Researcher: The target is a DUF1801 domain-containing protein from an unclassified Streptococcus.

Target sequence: MAENKFAPTGQAVEEVFQSIKSVKKQADADLLLELYTSISQENPLVWYPGIIGFGETEYRLDSGRTGLTPRLAFAPRQTTFCLYFDPSFLEEQVSLLNSLGKYKTGKGCVYINKLADIDLDVLQELLKQSL

Starting minibinder: QLLDILGIESEADYEQFESYLDEFMDNKNDEEALKRIARQIKDFLIEVAKRNGKDEERIREAFSNVNSSEERKRFLEELVYALADMFWFFFRSQ

Predicted structure:
């Protein structure tokens, strides 16, 4: 089995958040941290590359490669937050996604610019159901 | 968005891309290695784009903006973020 570099790094969450220059974005990141911790009942870990992960689940590729990923995760990026969900789960959640607010989807995640653009009660429900 | 111009559509191409970026992470402080790795990734992505009928010129354009050591490291780090997002898209839906 090839070694999976997508793994916990041992970095402090604070270290990842120090790269956030906007006070408002830092406050959003702190709120996301609190929300994900509460919903998952897991302590956050930093996963490479700079992903804040909560819990663990197993994946398996067609090649037979296996490994672990977080069950819930988000990443603060330069201009957005990436909120990670399984694509198949998102396909089932059209009604909740229609109520979420301002977001974009693409390969890999739901992208938001700031928490004020979305309904946090809807995000909370999405996270609860994705567990 | 880098994800929008990368033409990677298969597990095999994802894993080759991952291999180059693993080598970047192992050699972050070796400027000559990073120049070589960036060139290898550019050539690989152009070949993938050819095979998949994607726009090669957008890849050349993205790499043409990489002219310094700092820009090269930052660009390679952005590719690592794209790799992680591709992983969720391709493999977490199984």
């Amino acid at each position: 089995m090839a070694e999976n570099k997508f793994a916990p790094t041992g970095q402090a969450v604070e270290e990842v958040f120090q790269s956030i220059k906007s006070v408002k974005k830092q406050a959003d990141a702190d709120l996301l941290l609190e929300l994900y911790t509460s919903i998952s009942q897991e302590n956050p870990l930093v996963w490479y590359p700079g992903i804040i992960g909560f819990g663990e689940t197993e994946y398996r590729l067609d090649s037979g490669r296996t490994g672990l990923t977080p069950r819930l995760a988000f990443a603060p990026r330069q201009t957005t937050f990436c909120l990670y969900f399984d694509p198949s789960f998102l396909e089932e959640q059209v009604s909740l996604l229609n109520s979420l607010g301002k977001y974009k989807t693409g390969k890999g995640c739901v992208y938001i610019n700031k928490l004020a653009d979305i309904d946090l009660d809807v995000l909370q429900e999405l996270l609860k159901q994705s567990l | 968005q880098l994800l929008d111009i990368l033409g990677i559509e298969s597990e095999a191409d994802y894993e080759q891309f991952e291999s180059y970026l693993d080598e970047f992470m192992d050699n972050k402080n070796d400027e000559e290695a990073l120049k070589r790795i960036a060139r290898q990734i550019k050539d690989f992505l152009i070949e993938v784009a050819k095979r998949n009928g994607k726009d090669e010129e957008r890849i050349r354009e993205a790499f043409s903006n990489v002219n310094s050591s700092e820009e090269r490291k930052r660009f390679l780090e952005e590719l690592v973020y794209a790799l992680a997002d591709m992983f969720w898209f391709f493999f977490r839906s199984q």

Modeller: Every structure and outcome here reflects a computed prediction of the interface, not a laboratory measurement.

Researcher: In the first step, is the binder mutation D22L tolerated without loss of affinity?

Modeller: Yes, predicted affinity is about unchanged, so the starting design remains our template, the best design so far. Binder Asp22, in helix 2, rests against target Lys5. Leucine keeps that contact and reaches target Ala2, with no evident benefit.

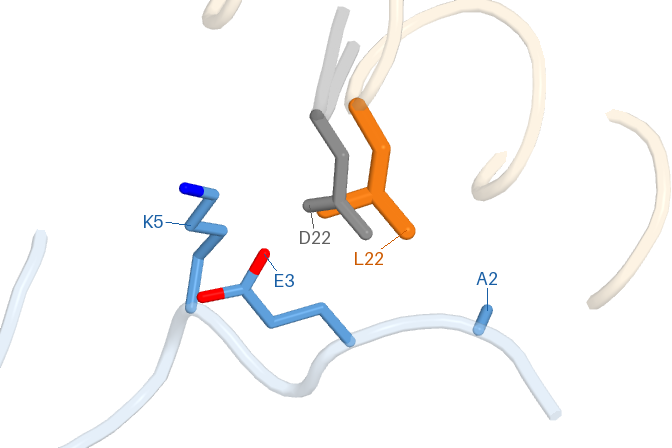
D22L, with the old side chain gray, the new one orange, and target Ala2, Glu3 and Lys5 blue. Throughout, dashed lines are the polar contacts of just the one model drawn; some don't hold up in repeat predictions, and the text doesn't count them.

Researcher: Would the M25Q variant bind less well than the template?

Modeller: No, it is predicted to bind better and becomes the template. Binder Met25, also in helix 2, lies against target Tyr48. Glutamine keeps that contact, adds a hydrogen bond to the tyrosine and touches target Lys5. Its amide probably suits these polar neighbours better.

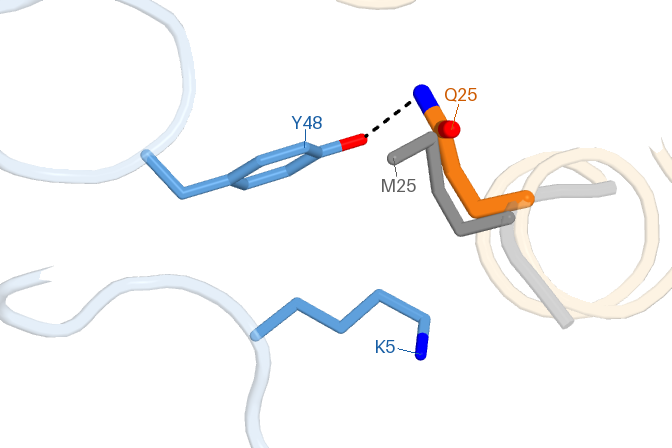
M25Q beside target Lys5 and Tyr48.

Researcher: Does binding survive F89A intact?

Modeller: Yes, and predicted binding improves, so the mutation is kept. In binder helix 5, both phenylalanine and alanine meet target Lys107. Elsewhere, binder Glu11 gains a hydrogen bond to the backbone of target Ser63, and binder Tyr14 reaches target Phe6 and Arg65, while some contacts with target Lys5 and Tyr59 go. Removing the ring may let the binder settle differently.

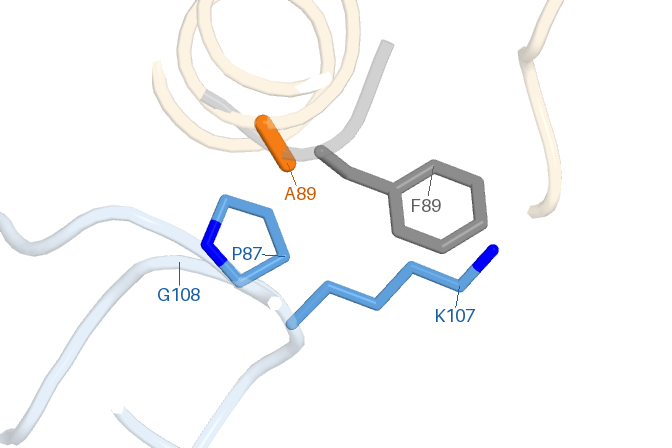
F89A beside target Pro87, Lys107 and Gly108.

Researcher: Do L83Y and F91I together make the association less stable?

Modeller: No, the modelled association becomes more stable, and both join the template. Binder position 83 has no lasting target contact before or after. Ile91 meets target Phe6, Tyr59 and Thr69, as phenylalanine does, while binder Phe87 gains target Tyr59 and binder Trp88 gains target Phe6. Isoleucine may make room for its neighbours, though this step cannot separate the mutations.

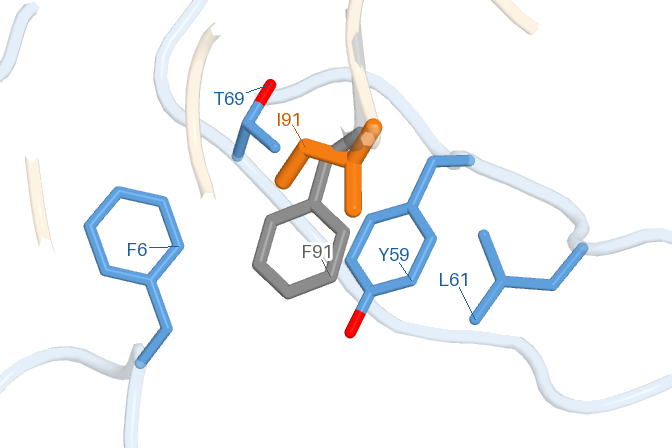
F91I among target Phe6, Tyr59, Leu61 and Thr69.

Researcher: Is F87R tolerated without loss of affinity?

Modeller: Yes, computed affinity is similar, and the template stands. Binder Phe87 lies against target Phe6 and Tyr59. Arginine still touches Phe6 and hydrogen-bonds to target Asn4 and Tyr59, perhaps offsetting the lost ring packing.

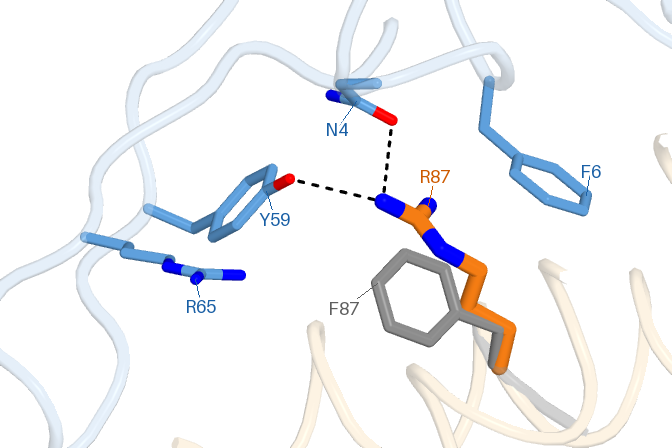
F87R near target Asn4, Phe6 and Tyr59.

Researcher: Would F87W bind less well than the template?

Modeller: No, it is expected to bind about as well, so Phe87 stays. Tryptophan covers the same target residues, Phe6 and Tyr59, and its larger ring finds no new partner.

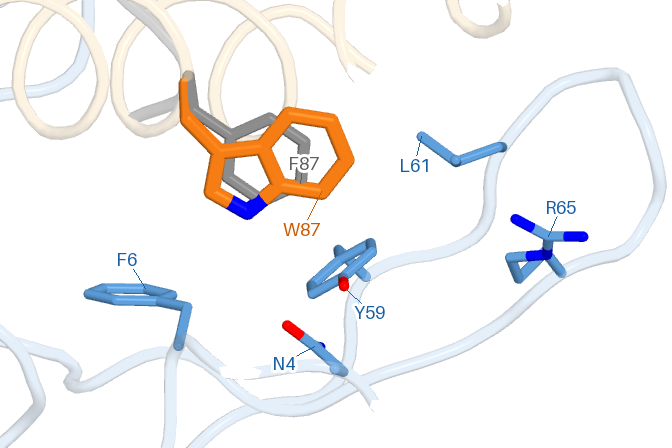
F87W near target Phe6, Tyr59 and Leu61.

Researcher: Does binding survive D22N with Q94V?

Modeller: Yes, predicted binding holds without improving, and neither is kept. Binder Asn22 hydrogen-bonds to the backbone of target Glu3 and touches Lys5, whereas the template's aspartate now has no steady partner. At the binder's end, Gln94 rests on target Leu61, which valine only grazes. The effects may cancel, or both may be small.

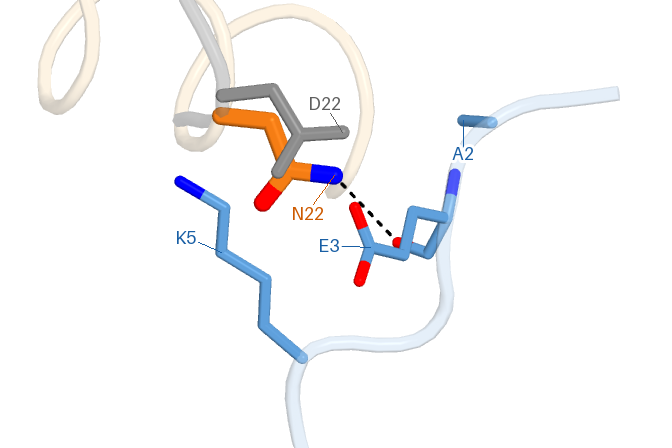
D22N beside target Ala2, Glu3 and Lys5.

Researcher: Do D85N and F90V make the association less stable?

Modeller: Yes, far less stable in the prediction, and both are dropped. Binder Asn85 keeps aspartate's hydrogen bonds to target Tyr84 and Tyr111, but loses the charge and the contact with target Cys109. Binder Val90 hardly reaches target Leu61, where phenylalanine sits. Weaker hydrogen bonds from a neutral amide, lost hydrophobic packing, or both could be responsible.

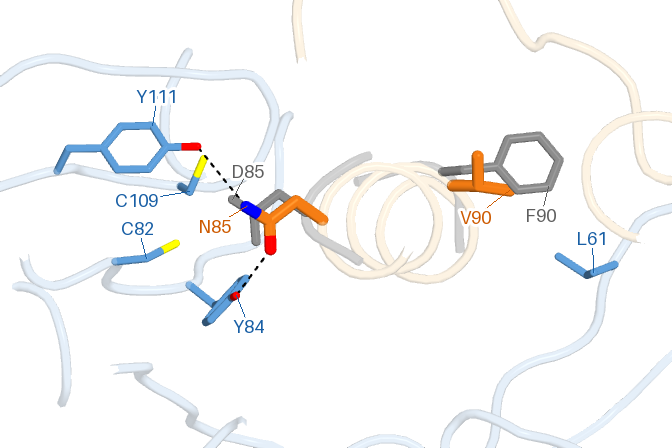
D85N and F90V with target Leu61, Tyr84, Cys109 and Tyr111.

Researcher: Are V80F and Q94H tolerated without loss of affinity?

Modeller: No, predicted affinity falls, so the template stays. Binder Val80, in helix 5, sits against target Tyr48 and Pro49, and binder Gln94 against target Leu61. Neither replacement holds a steady contact. Phenylalanine may be too bulky for valine's place, but either mutation could cause the decline.

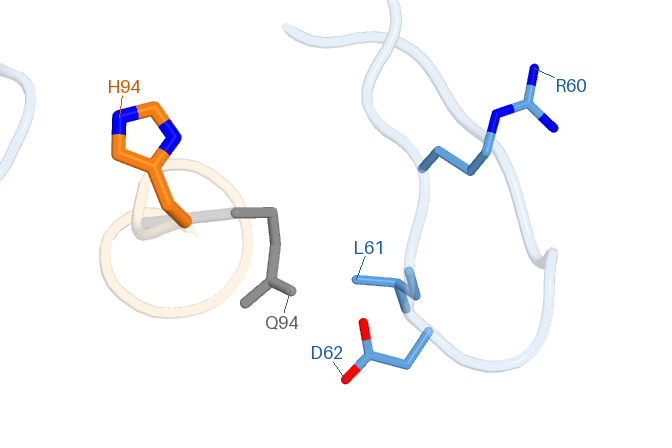
Q94H near target Arg60, Leu61 and Asp62.

Researcher: Would Y81R bind less well than the template?

Modeller: Yes, it is predicted to bind less well and is set aside. Binder Tyr81 lies against target Pro49 and Arg77. Arginine loses the proline contact and brings its positive charge close to Arg77, which probably repels it. The hydrogen bond from binder Gln25 to target Tyr48 also goes.

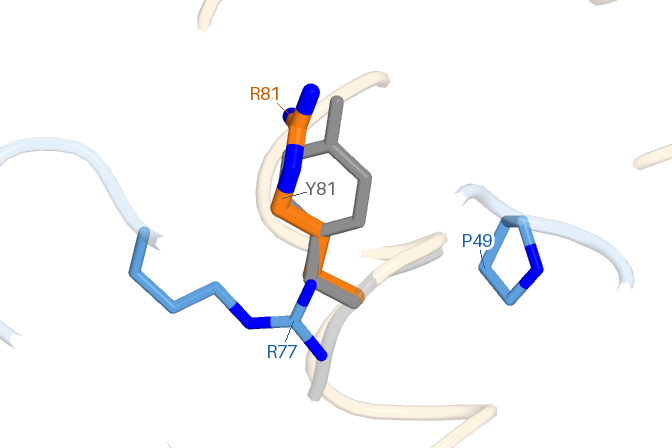
Y81R beside target Pro49 and Arg77.

Researcher: Does binding survive R92L intact?

Modeller: No, modelled binding weakens, so Arg92 stays. This binder arginine forms a salt bridge with target Asp86 and hydrogen-bonds to target Thr69 and the Pro70 backbone. Leucine touches target Asp86 and Pro87 but cannot make those polar links, which likely explains the loss.

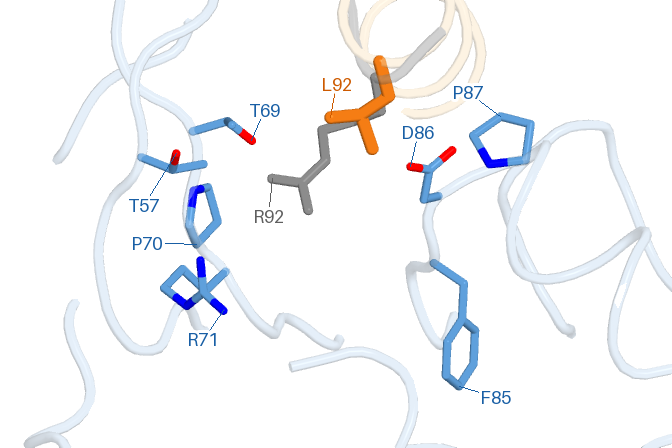
R92L among target Thr69, Pro70, Asp86 and Pro87.

Researcher: Does the reversal I91F make the association less stable?

Modeller: Yes, the computed association is less stable, and isoleucine remains. Binder Ile91 touches target Phe6, Tyr59 and Thr69, whereas phenylalanine now keeps only Tyr59. Binder Phe90 also loses target Leu61. Since binder Tyr83 is unchanged, this suggests isoleucine contributes to the earlier paired gain.

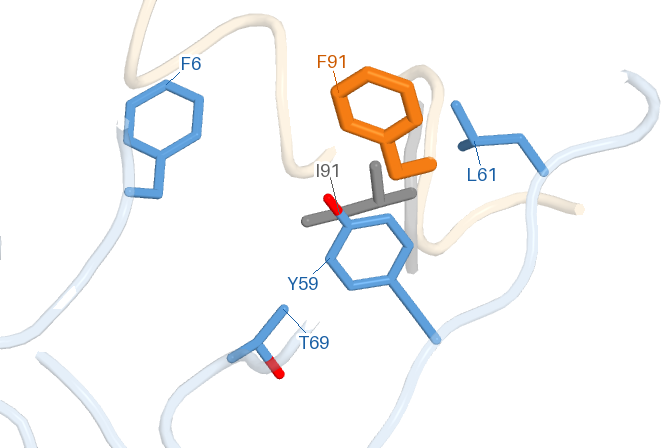
I91F among target Phe6, Tyr59, Leu61 and Thr69.

Researcher: Is V80N tolerated without loss of affinity?

Modeller: Yes, expected affinity is about the same, and the template keeps valine. Asparagine trades packing against target Tyr48 and Pro49 for a hydrogen bond to Tyr48, so this binder position apparently need not be hydrophobic.

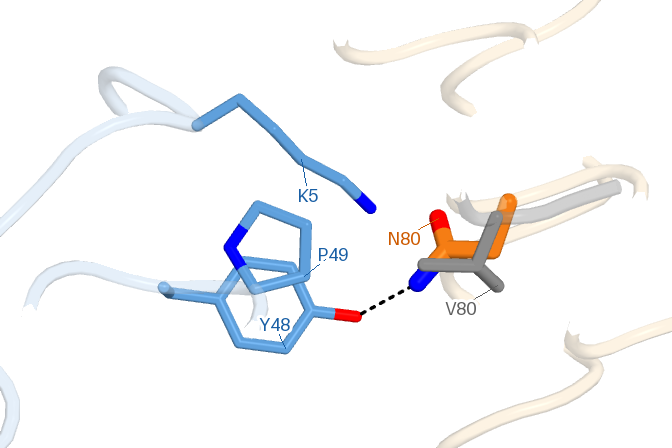
V80N near target Lys5, Tyr48 and Pro49.

Researcher: Would E18T with D85E bind less well than the template?

Modeller: Yes, less well by prediction, and neither is adopted. Binder position 18 gives up a salt bridge with target Arg65 and touches Lys5 instead. Binder Glu85 keeps the hydrogen bond to target Tyr111 but loses Tyr84, bonding to the target backbone from Lys107 to Cys109. The longer acid may overshoot aspartate's site, though its effect is not isolated.

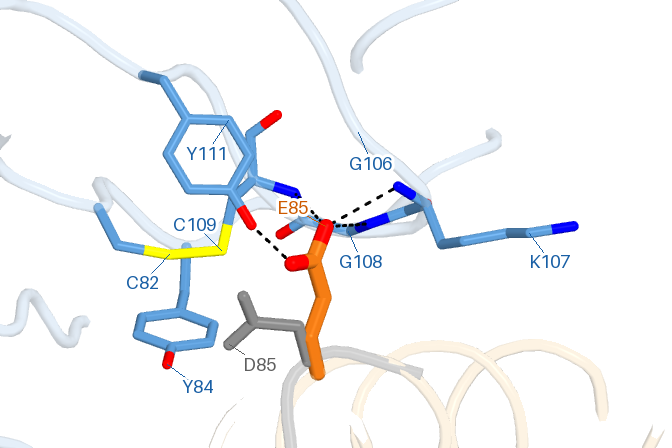
D85E among target Tyr84, Lys107, Gly108, Cys109 and Tyr111.

Researcher: Does binding survive Q25R intact?

Modeller: Yes, predicted binding is about the same, so glutamine stays. Arginine still leans on target Tyr48 without glutamine's hydrogen bond, suggesting that this bond is dispensable.

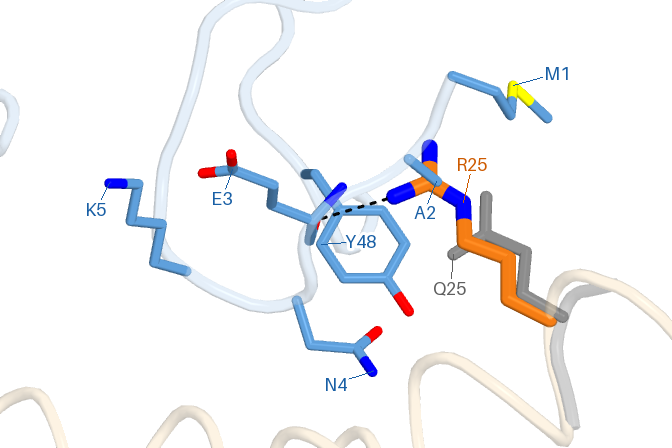
Q25R near target Glu3, Lys5 and Tyr48.

Researcher: Do E18D and A84E make the association less stable?

Modeller: Yes, modelled stability drops, and both are discarded. The acid at binder position 18 switches its salt bridge from target Arg65 to Lys5. Binder Glu84 touches target Pro49 as alanine does, but binder Val80's contact and Gln25's hydrogen bond with target Tyr48 disappear. A larger, charged group may fit poorly beside the proline, although either mutation could matter.

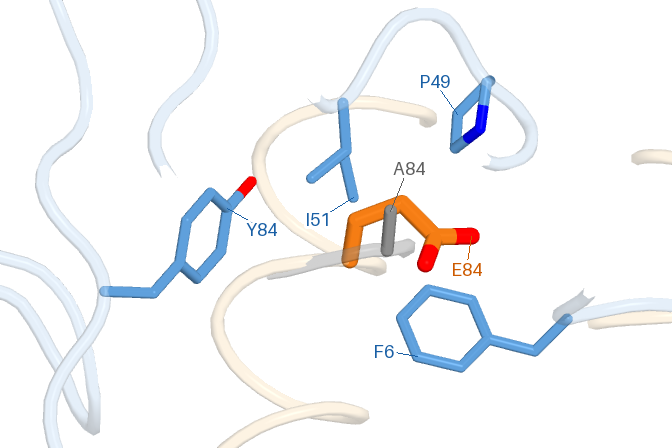
A84E among target Phe6, Pro49, Ile51 and Tyr84.

Researcher: Are Q25M and A89K tolerated without loss of affinity?

Modeller: No, computed affinity declines, leaving the template unchanged. Binder Met25 loses the hydrogen bond to target Tyr48 and only brushes it. Binder Lys89 meets target Lys107, as alanine does, but brings like charges together. The earlier gain from M25Q suggests its reversal contributes, while lysine's share is uncertain.

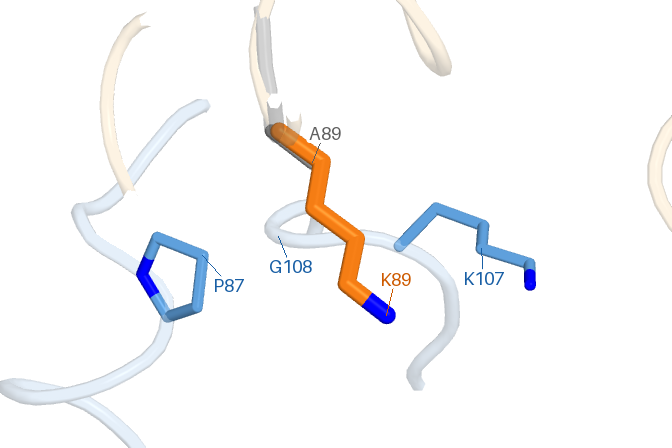
A89K beside target Pro87, Lys107 and Gly108.

Researcher: Would E15V with V80A bind less well than the template?

Modeller: No, it is predicted to bind better, and both are kept. Binder Val15 loses glutamate's salt bridge with target Arg65, and binder Ala80 only skims target Tyr48 and Pro49, where valine nestles. Binder Glu18 and Leu21 now reach target Lys5, and binder Gln25's hydrogen bond moves from target Tyr48 to Lys5. These contacts do not clearly explain the gain, and neither mutation can be credited alone.

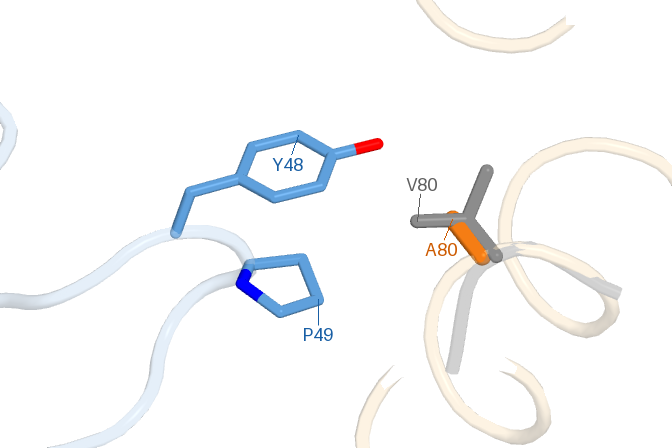
V80A beside target Tyr48 and Pro49.

Researcher: Which design is best overall?

Modeller: This last template, carrying E15V, M25Q, V80A, L83Y, F89A and F91I. It is predicted to bind far better than the start, with a confidently modelled interface.

Final sequence: QLLDILGIESEADYVQFESYLDEFQDNKNDEEALKRIARQIKDFLIEVAKRNGKDEERIREAFSNVNSSEERKRFLEELAYAYADMFWAFIRSQ

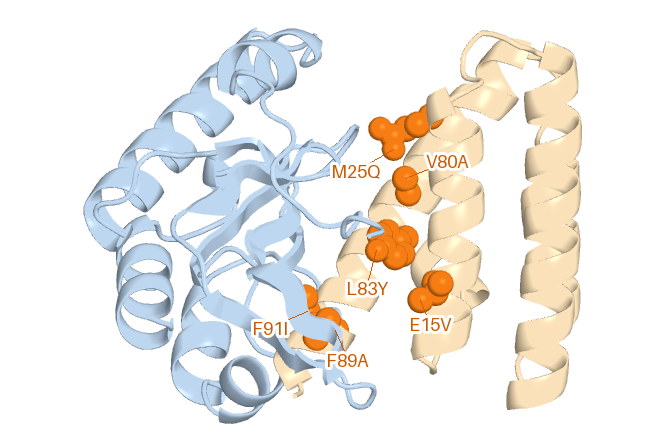
The final complex, with the target pale blue, the binder pale orange and side chains that differ from the start as orange spheres.

Researcher: What does this target want from a binder?

Modeller: The predictions favor an interface carried by binder helix 5. Single mutations support aromatic Tyr81 against target Pro49 and Arg77, branched Ile91 against target Phe6, Tyr59 and Thr69, and positive Arg92 beside target Asp86. Paired mutations suggest, less firmly, keeping the short acid Asp85 for target Tyr84 and Tyr111, small Ala84 for target Pro49, and aromatic Phe90 for target Leu61. Binder Trp88 lies across target Phe6, Pro70, Ala73, Tyr84, Phe85 and Gly108, though no step tests it.

Elsewhere on the binder, they favor alanine over phenylalanine at 89, and a long polar residue such as glutamine or arginine at 25. Positions 22 and 87 accept varied chemistry, and 80 accepts small side chains, polar or not.

They argue against arginine at 81, phenylalanine at 91 and leucine at 92. More tentatively, they disfavor a bulky ring at 80, glutamate at 84, lysine at 89 and replacing Asp85 or Phe90.